# Designing a minibinder against a bacterial putative pterin-4-alpha-carbinolamine dehydratase

Target sequence: MSKLSERMSKPQPAGTPPLAQAKIDEYLKQVPGWEHRDGAIRKTYSFKNYYETVAFVNMVAWIAHREDHHPEMLMGYNKCQVAWNTHSVGGISMNDFICAAKIESLCLI

Starting binder sequence: RRKFYENYPVEAPPGSTLEELREVAEEVVRKYAGPDVDYLDIFVEFGNKIRAFIYDTKTGELTLLEPQ

Modelled complex:
């Protein structure tokens, strides 16, 4: 199976159910530091200053645009929580994990 | 007119080293930096990976974004 970060998000066909909890738990192992909480998979990143935080937000927005799949972001002075879920399935989908993995793999180092 | 940020997605070859990515970002700075923009965000895509740089026009510093 190819790495999550190398996959592309795809539109969910009508009626697609959310991922079962067992699958969520399995995929969380592939995105270290992400947690499933309050109906989304979430991770908070820290930065040295406000300007780096804004730059990160802009980068995530760019990824979201390319994937046509959009997160919720809660940014503060030097932190940003990114949260992914999929309203059309009423829960977590593969696209949520693909986008989380892209942040982990494509935005770092 | 004055801008707070401008965002520049650009490409580099797959397998680029960090030094090569920085050189790409520096070329963007040379081409687009000016007194009317406070910060340039430079998103360098190389293969399926991205590195982000921030250029601060006040200090002249080009910094690699490293989230913690």
């Amino acid at each position: 199976m190819s790495k999550l970060s190398e996959r592309m998000s795809k539109p969910q066909p009508a009626g697609t159910p959310p991922l079962a909890q067992a699958k969520i738990d399995e995929y969380l192992k592939q995105v270290p530091g992400w947690e499933h909480r309050d109906g989304a998979i979430r991770k908070t990143y820290s930065f040295k200053n406000y300007y780096e935080t804004v730059a990160f937000v802009n980068m995530v927005a760019w990824i979201a645009h390319r994937e046509d799949h959009h997160p919720e972001m809660l940014m503060g002075y030097n932190k940003c929580q990114v949260a992914w879920n999929t309203h059309s399935v009423g829960g977590i989908s593969m696209n949520d994990f693909i986008c989380a993995a892209k942040i982990e793999s494509l935005c770092l180092i | 007119r004055r801008k707070f940020y401008e965002n520049y997605p650009v490409e580099a070859p797959p397998g680029s080293t960090l030094e090569e990515l920085r050189e790409v970002a520096e070329e963007v700075v040379r081409k687009y930096a000016g007194p009317d923009v406070d910060y340039l965000d430079i998103f360098v895509e190389f293969g399926n990976k991205i590195r982000a740089f921030i250029y601060d026009t006040k200090t002249g510093e080009l910094t690699l974004l490293e989230p913690q």

All structures and binding effects described here are computed predictions, not measurements.

## Trial 1

Problem: Is the binder's Leu65 to Lys mutation predicted to strengthen or weaken binding to the target?

Solution: It is predicted to weaken it. Leu65 sits in a binder loop and rests against the target's Phe47, Glu52 and Phe56. With lysine there, the binder cannot be placed reliably. A charged side chain probably suits this largely aromatic patch poorly. The starting design remains the running best.

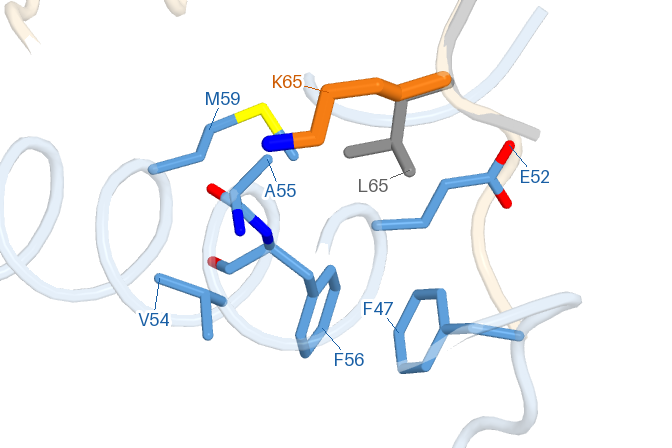
Leu65 (gray) to Lys (orange), with the variant laid onto the earlier pose and target residues including Phe47, Glu52 and Phe56 in blue. These views use one predicted model apiece and draw its polar contacts as dashes; the description keeps to bonds found in a majority of the models.

## Trial 2

Problem: Does Tyr5 to Gln reduce binding to the target?

Solution: No, it increases predicted binding. In the binder's first strand, either residue hydrogen-bonds to the backbone of target Tyr51 and touches target Val54. Nearby, binder Phe4 gains contact with target Tyr50, while binder Asp41 loses its hydrogen bond to target Asn58. The slimmer glutamine may let its neighbours settle better. It is carried forward.

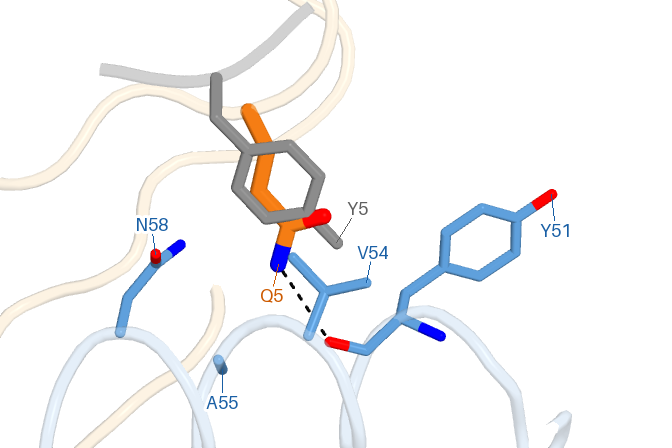
Tyr5 to Gln, beside target Tyr51, Val54, Ala55 and Asn58.

## Trial 3

Problem: Briefly, what does Ala52 to Leu do to binding?

Solution: It improves predicted binding. Ala52, in the binder's third strand, only grazes target Met59, whereas leucine lies against target Ala55 and Met59, probably filling spare hydrophobic space.

Along the same strand, Lys49 gains contact with target Ser105, and binder Ile50 and Arg51 form hydrogen bonds to that serine. Arg51 loses its bond to the backbone of target Leu106, and binder Leu65 and Pro67 lose contact with target Ala55 and Phe56, respectively. Leu52 joins the running best.

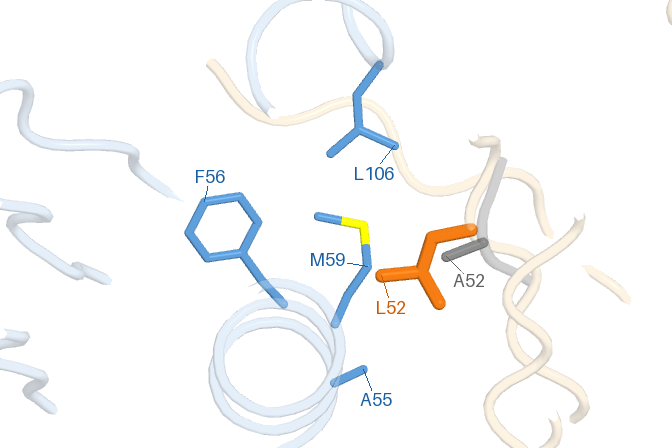
Ala52 to Leu, with target Ala55, Phe56, Met59 and Leu106.

## Trial 4

Problem: How does the Pro9 to Ser variant fare compared with the running best?

Solution: It is predicted to fare far worse. Pro9, in the binder's first strand, lies against target Trp62, and the serine variant has no dependable modelled position on the target. Proline rings pair well with aromatic faces and restrict the backbone, and serine may forfeit either benefit. Proline stays.

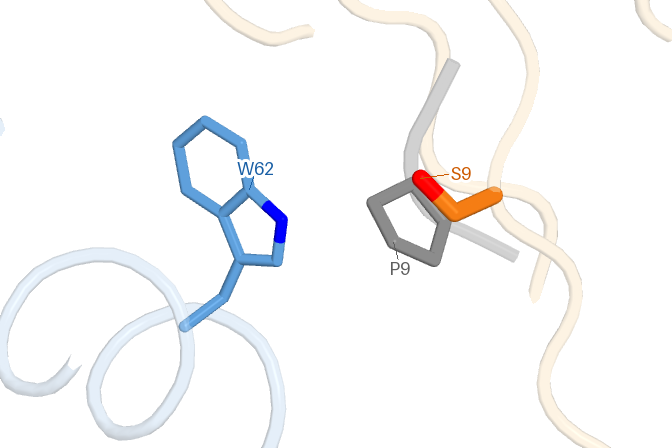
Pro9 to Ser, beside target Trp62.

## Trial 5

Problem: Up, down or flat: how does Glu45 to Ser affect binding?

Solution: Down, in the prediction. From the binder's second strand, Glu45 hydrogen-bonds to target Trp62 and forms a salt bridge with target Arg66. Serine offers only a hydrogen bond to Arg66, so the missing negative charge is a likely cause. Binder Lys49 and Ile50 also lose their links to target Ser105. Glutamate stays.

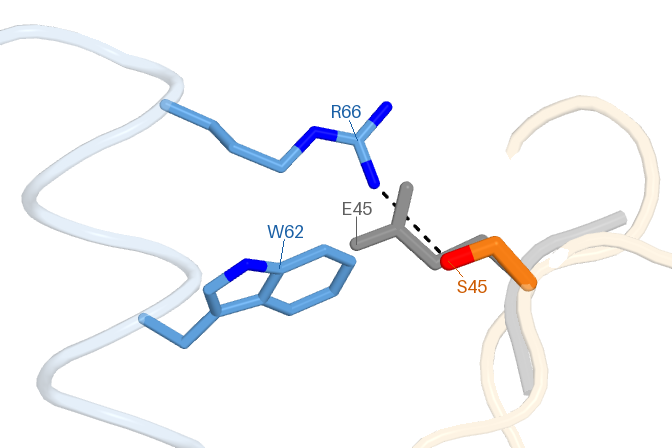
Glu45 to Ser, with target Trp62 and Arg66.

## Trial 6

Problem: What does Gln5 to Tyr do to the strength of the complex?

Solution: It is predicted to weaken it greatly. The restored tyrosine makes the same contacts as glutamine with target Tyr51 and Val54. Binder Asp41 even regains its hydrogen bond to target Asn58, and binder Ile50 meets target Trp62. These contacts do not explain the loss, but its direction agrees with trial 2. Gln5 stays.

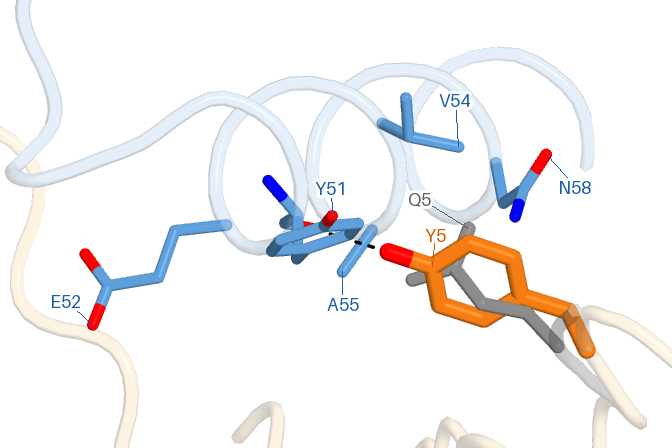
Gln5 to Tyr, near target Tyr51, Val54 and Asn58.

## Trial 7

Problem: Is Asn7 to Tyr predicted to strengthen or weaken binding?

Solution: It is predicted to weaken it sharply. Asn7, in the binder's first strand, sits against target Asn58, while tyrosine finds no lasting partner. Binder Lys49 and Ile50 lose their links to target Ser105, and binder Ile54 parts from target Tyr51, although the binder's tail gains contacts. The bulky ring may shift how the sheet sits. Asparagine stays.

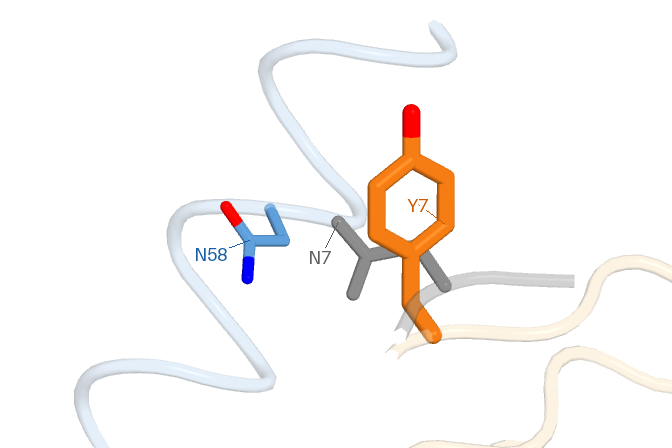
Asn7 to Tyr, beside target Asn58.

## Trial 8

Problem: Does Pro67 to Gln reduce binding to the target?

Solution: No, predicted binding roughly holds. Pro67, in the binder's tail, touches target Tyr45 and Phe47. Glutamine keeps the former and exchanges the latter for target Ser46 and Ile109, while binder Gln68 takes up the contact with Phe47. The tail seems able to rearrange at little cost. The running best keeps proline.

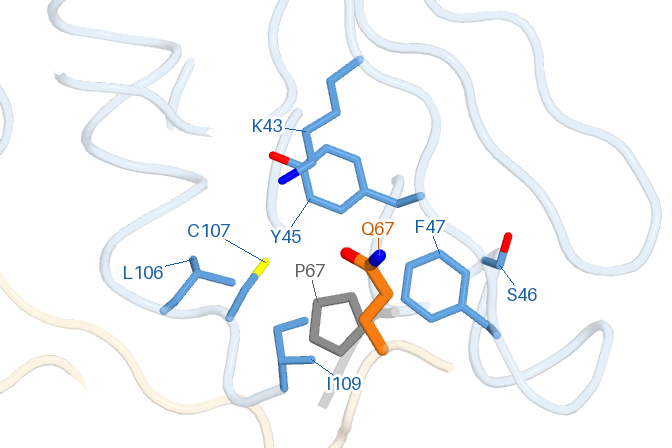
Pro67 to Gln, among target Tyr45, Ser46, Phe47 and Ile109.

## Trial 9

Problem: Briefly, what does Ile50 to Lys do to binding?

Solution: It severely impairs predicted binding. Ile50, in the binder's third strand, nestles against target Met59 and Leu106, and its backbone hydrogen-bonds to target Ser105. Lysine reaches target Met59, Trp62 and Ile63, but loses that bond and brings its positive charge close to target Lys102. Repulsion and the cost of placing a charge in nonpolar surroundings probably outweigh the new contacts. Isoleucine stays.

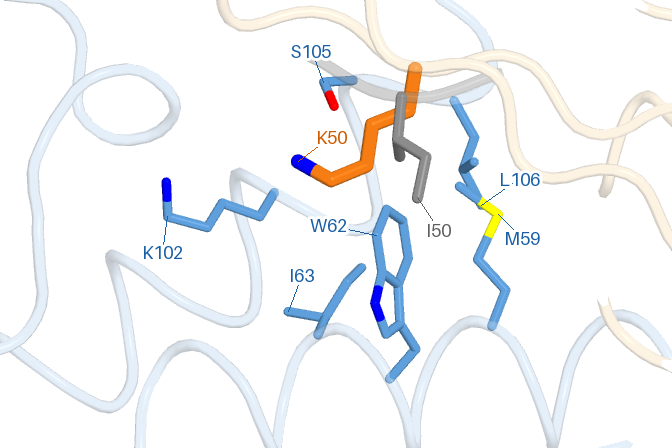
Ile50 to Lys, with target Met59, Trp62, Ile63, Lys102 and Ser105.

## Trial 10

Problem: How does the Arg51 to Lys variant fare compared with the running best?

Solution: It is predicted to fare far better. Arg51, in the binder's third strand, hydrogen-bonds to the backbone of target Ser105 and Leu108. Lysine keeps those bonds, adds another to the backbone of target Leu106 and leans against that residue. A target helix ends here, and such ends expose carbonyl oxygens. Lysine's compact ammonium group may fit among them better than arginine's broad, flat tip. Lys51 is carried forward.

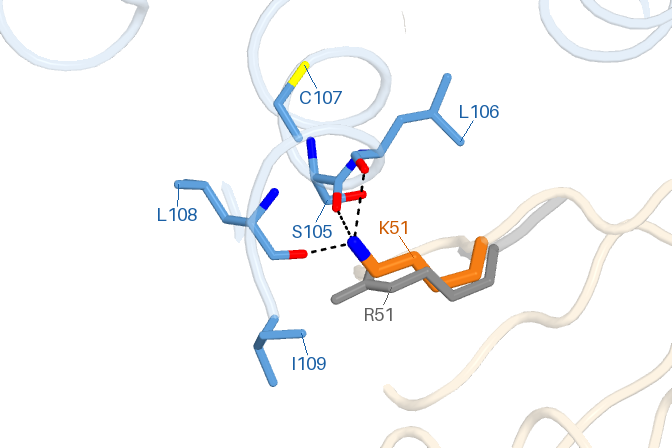
Arg51 to Lys, beside the target stretch from Ser105 to Ile109.

## Trial 11

Problem: Up, down or flat: how does Glu45 to Tyr affect binding?

Solution: Predicted binding goes down. Binder Glu45 now touches target Trp62 and forms salt bridges with target Arg66 and Lys102. Tyrosine merely rests against Arg66, and a new salt bridge from binder Glu11 to that arginine is not enough to compensate. As with serine, the result suggests that this site favors a negative charge. Glutamate stays.

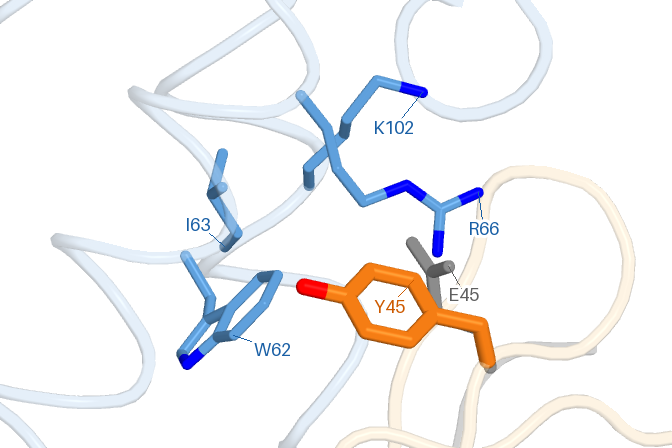
Glu45 to Tyr, with target Trp62, Arg66 and Lys102.

## Trial 12

Problem: What does Ile50 to Thr do to the strength of the complex?

Solution: It is expected to weaken it. Threonine preserves the contact with target Met59 and the backbone hydrogen bond to target Ser105, but misses target Trp62, which isoleucine now reaches. Together with the lysine result, this points to a need for a sizeable nonpolar side chain. Isoleucine stays.

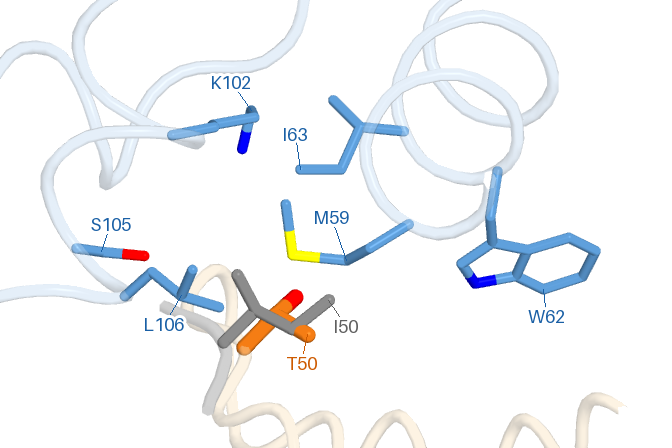
Ile50 to Thr, near target Met59, Trp62 and Ser105.

## Trial 13

Problem: Is Pro9 to Leu predicted to strengthen or weaken binding?

Solution: It is predicted to weaken it greatly. Proline sits against target Trp62, whereas leucine, like serine, leaves the binder's placement uncertain. Since polar and nonpolar replacements both fare badly, proline's shape or rigidity probably matters more than hydrophobicity alone. Proline stays.

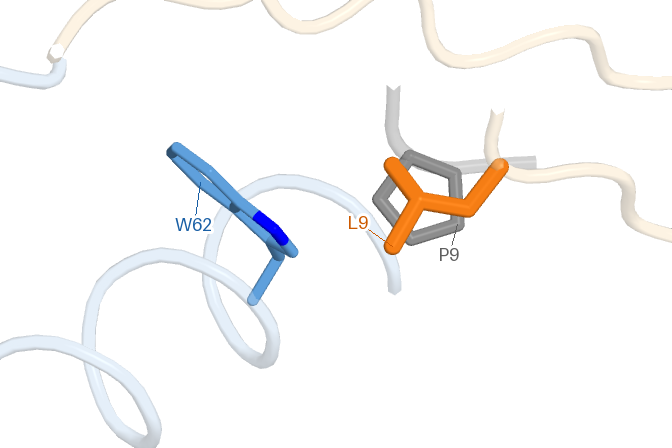
Pro9 to Leu, beside target Trp62.

## Trial 14

Problem: Does Asp56 to Leu reduce binding to the target?

Solution: Yes, it reduces predicted binding. At this position in the binder's third strand, either side chain only brushes target Tyr51, so local contacts explain little. Farther away, binder Ile50 gains contact with target Ile63, and binder Lys51 loses its hydrogen bond to the backbone of target Ser105. The effect may be indirect. Aspartate stays.

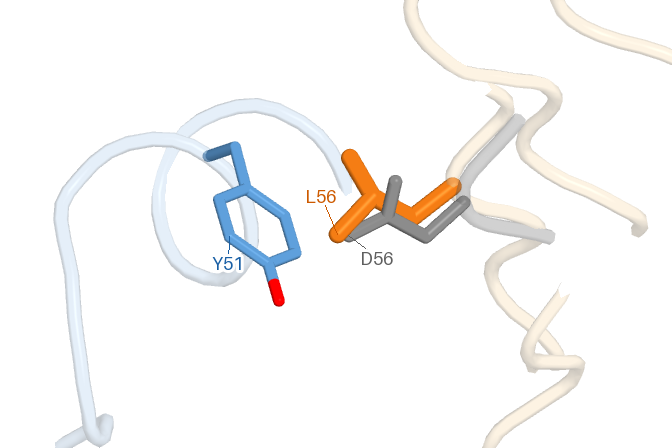
Asp56 to Leu, near target Tyr51.

## Trial 15

Problem: Briefly, with Lys51 now in the binder, what does Gln5 to Tyr do to binding?

Solution: It again strongly impairs predicted binding. Position 5 keeps its contacts with target Tyr51 and Val54, but binder Phe4 loses touch with Val54, perhaps crowded by the neighbouring ring. The hydrogen bond from binder Asp41 to target Asn58 returns, a reminder that an extra bond need not mean a better design. Gln5 stays.

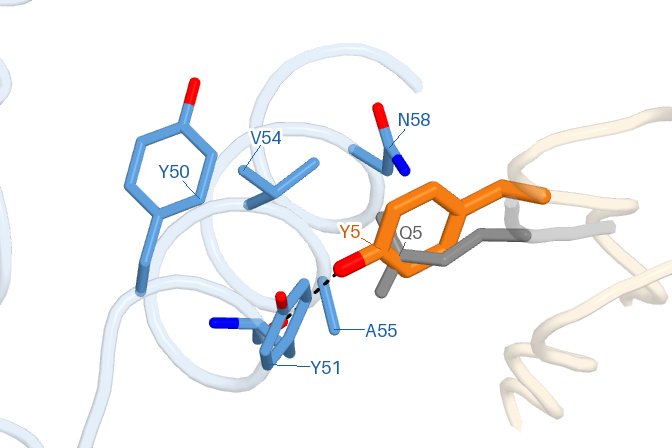
Gln5 to Tyr, with target Tyr50, Tyr51, Val54 and Asn58.

## Trial 16

Problem: How does the Phe4 to Met variant fare compared with the running best?

Solution: It is predicted to fare about equally. Phe4, in the binder's opening loop, touches target Tyr50, Tyr51 and Val54, while methionine touches only Val54. The aromatic contacts therefore appear dispensable. The running best keeps phenylalanine.

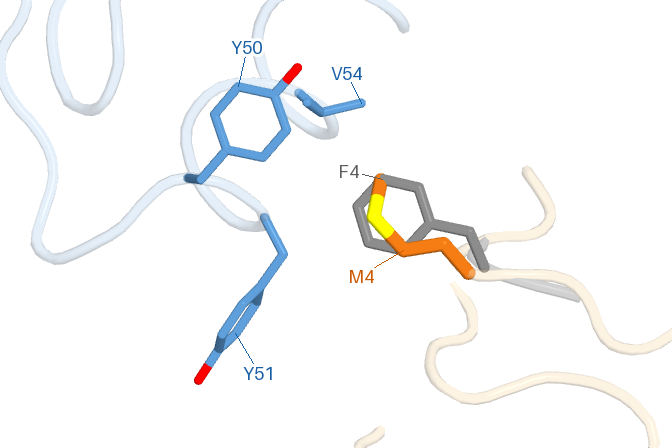
Phe4 to Met, beside target Tyr50, Tyr51 and Val54.

## Trial 17

Problem: Up, down or flat: how does Asn48 to Tyr affect binding?

Solution: About flat, as computed. Asn48, in a binder loop, touches target Glu6 and hydrogen-bonds to its backbone. Tyrosine gives up the bond and spreads across target Ser5, Glu6 and Met8, apparently an even exchange. Asparagine stays.

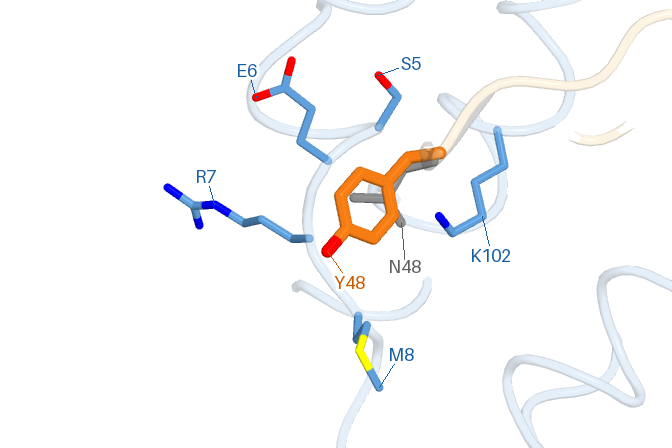
Asn48 to Tyr, near target Ser5, Glu6 and Met8.

## The overall best design

The best design carries Tyr5 to Gln, Ala52 to Leu and Arg51 to Lys. It is predicted to bind far better than the starting design, and its interface is modelled with confidence.

Final binder sequence: RRKFQENYPVEAPPGSTLEELREVAEEVVRKYAGPDVDYLDIFVEFGNKIKLFIYDTKTGELTLLEPQ

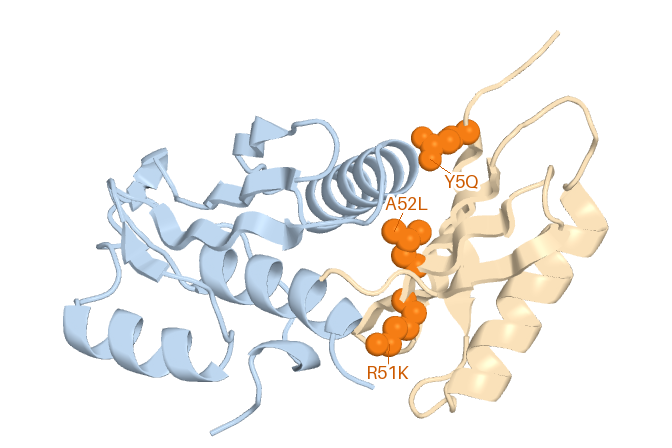
The final complex, with the target pale blue, the binder pale orange and the mutated side chains as orange spheres.

## What this target wants from a binder

The predictions favor a binder sheet that covers the target's Ala55, Met59 and Trp62 with nonpolar side chains: leucine at binder position 52, isoleucine at 50 and proline at 9. Binder Phe43 and Ile54 share this surface, though no trial tests them. Beside target Phe47, binder position 65 does better with leucine than with lysine.

Around this core, the predictions favor glutamate at binder position 45, facing target Arg66 and Lys102, and lysine at binder position 51, bonding to the target backbone at Ser105, Leu106 and Leu108. At binder position 5 they consistently prefer glutamine to tyrosine, and at 7 they prefer the small, polar asparagine to that ring.

They disfavor a positive charge or a smaller polar residue at binder position 50, removing the charge at 45, replacing Pro9 and putting leucine at 56. Binder loop positions 4, 48 and 67 each tolerate the mutation tried, with little change in predicted binding.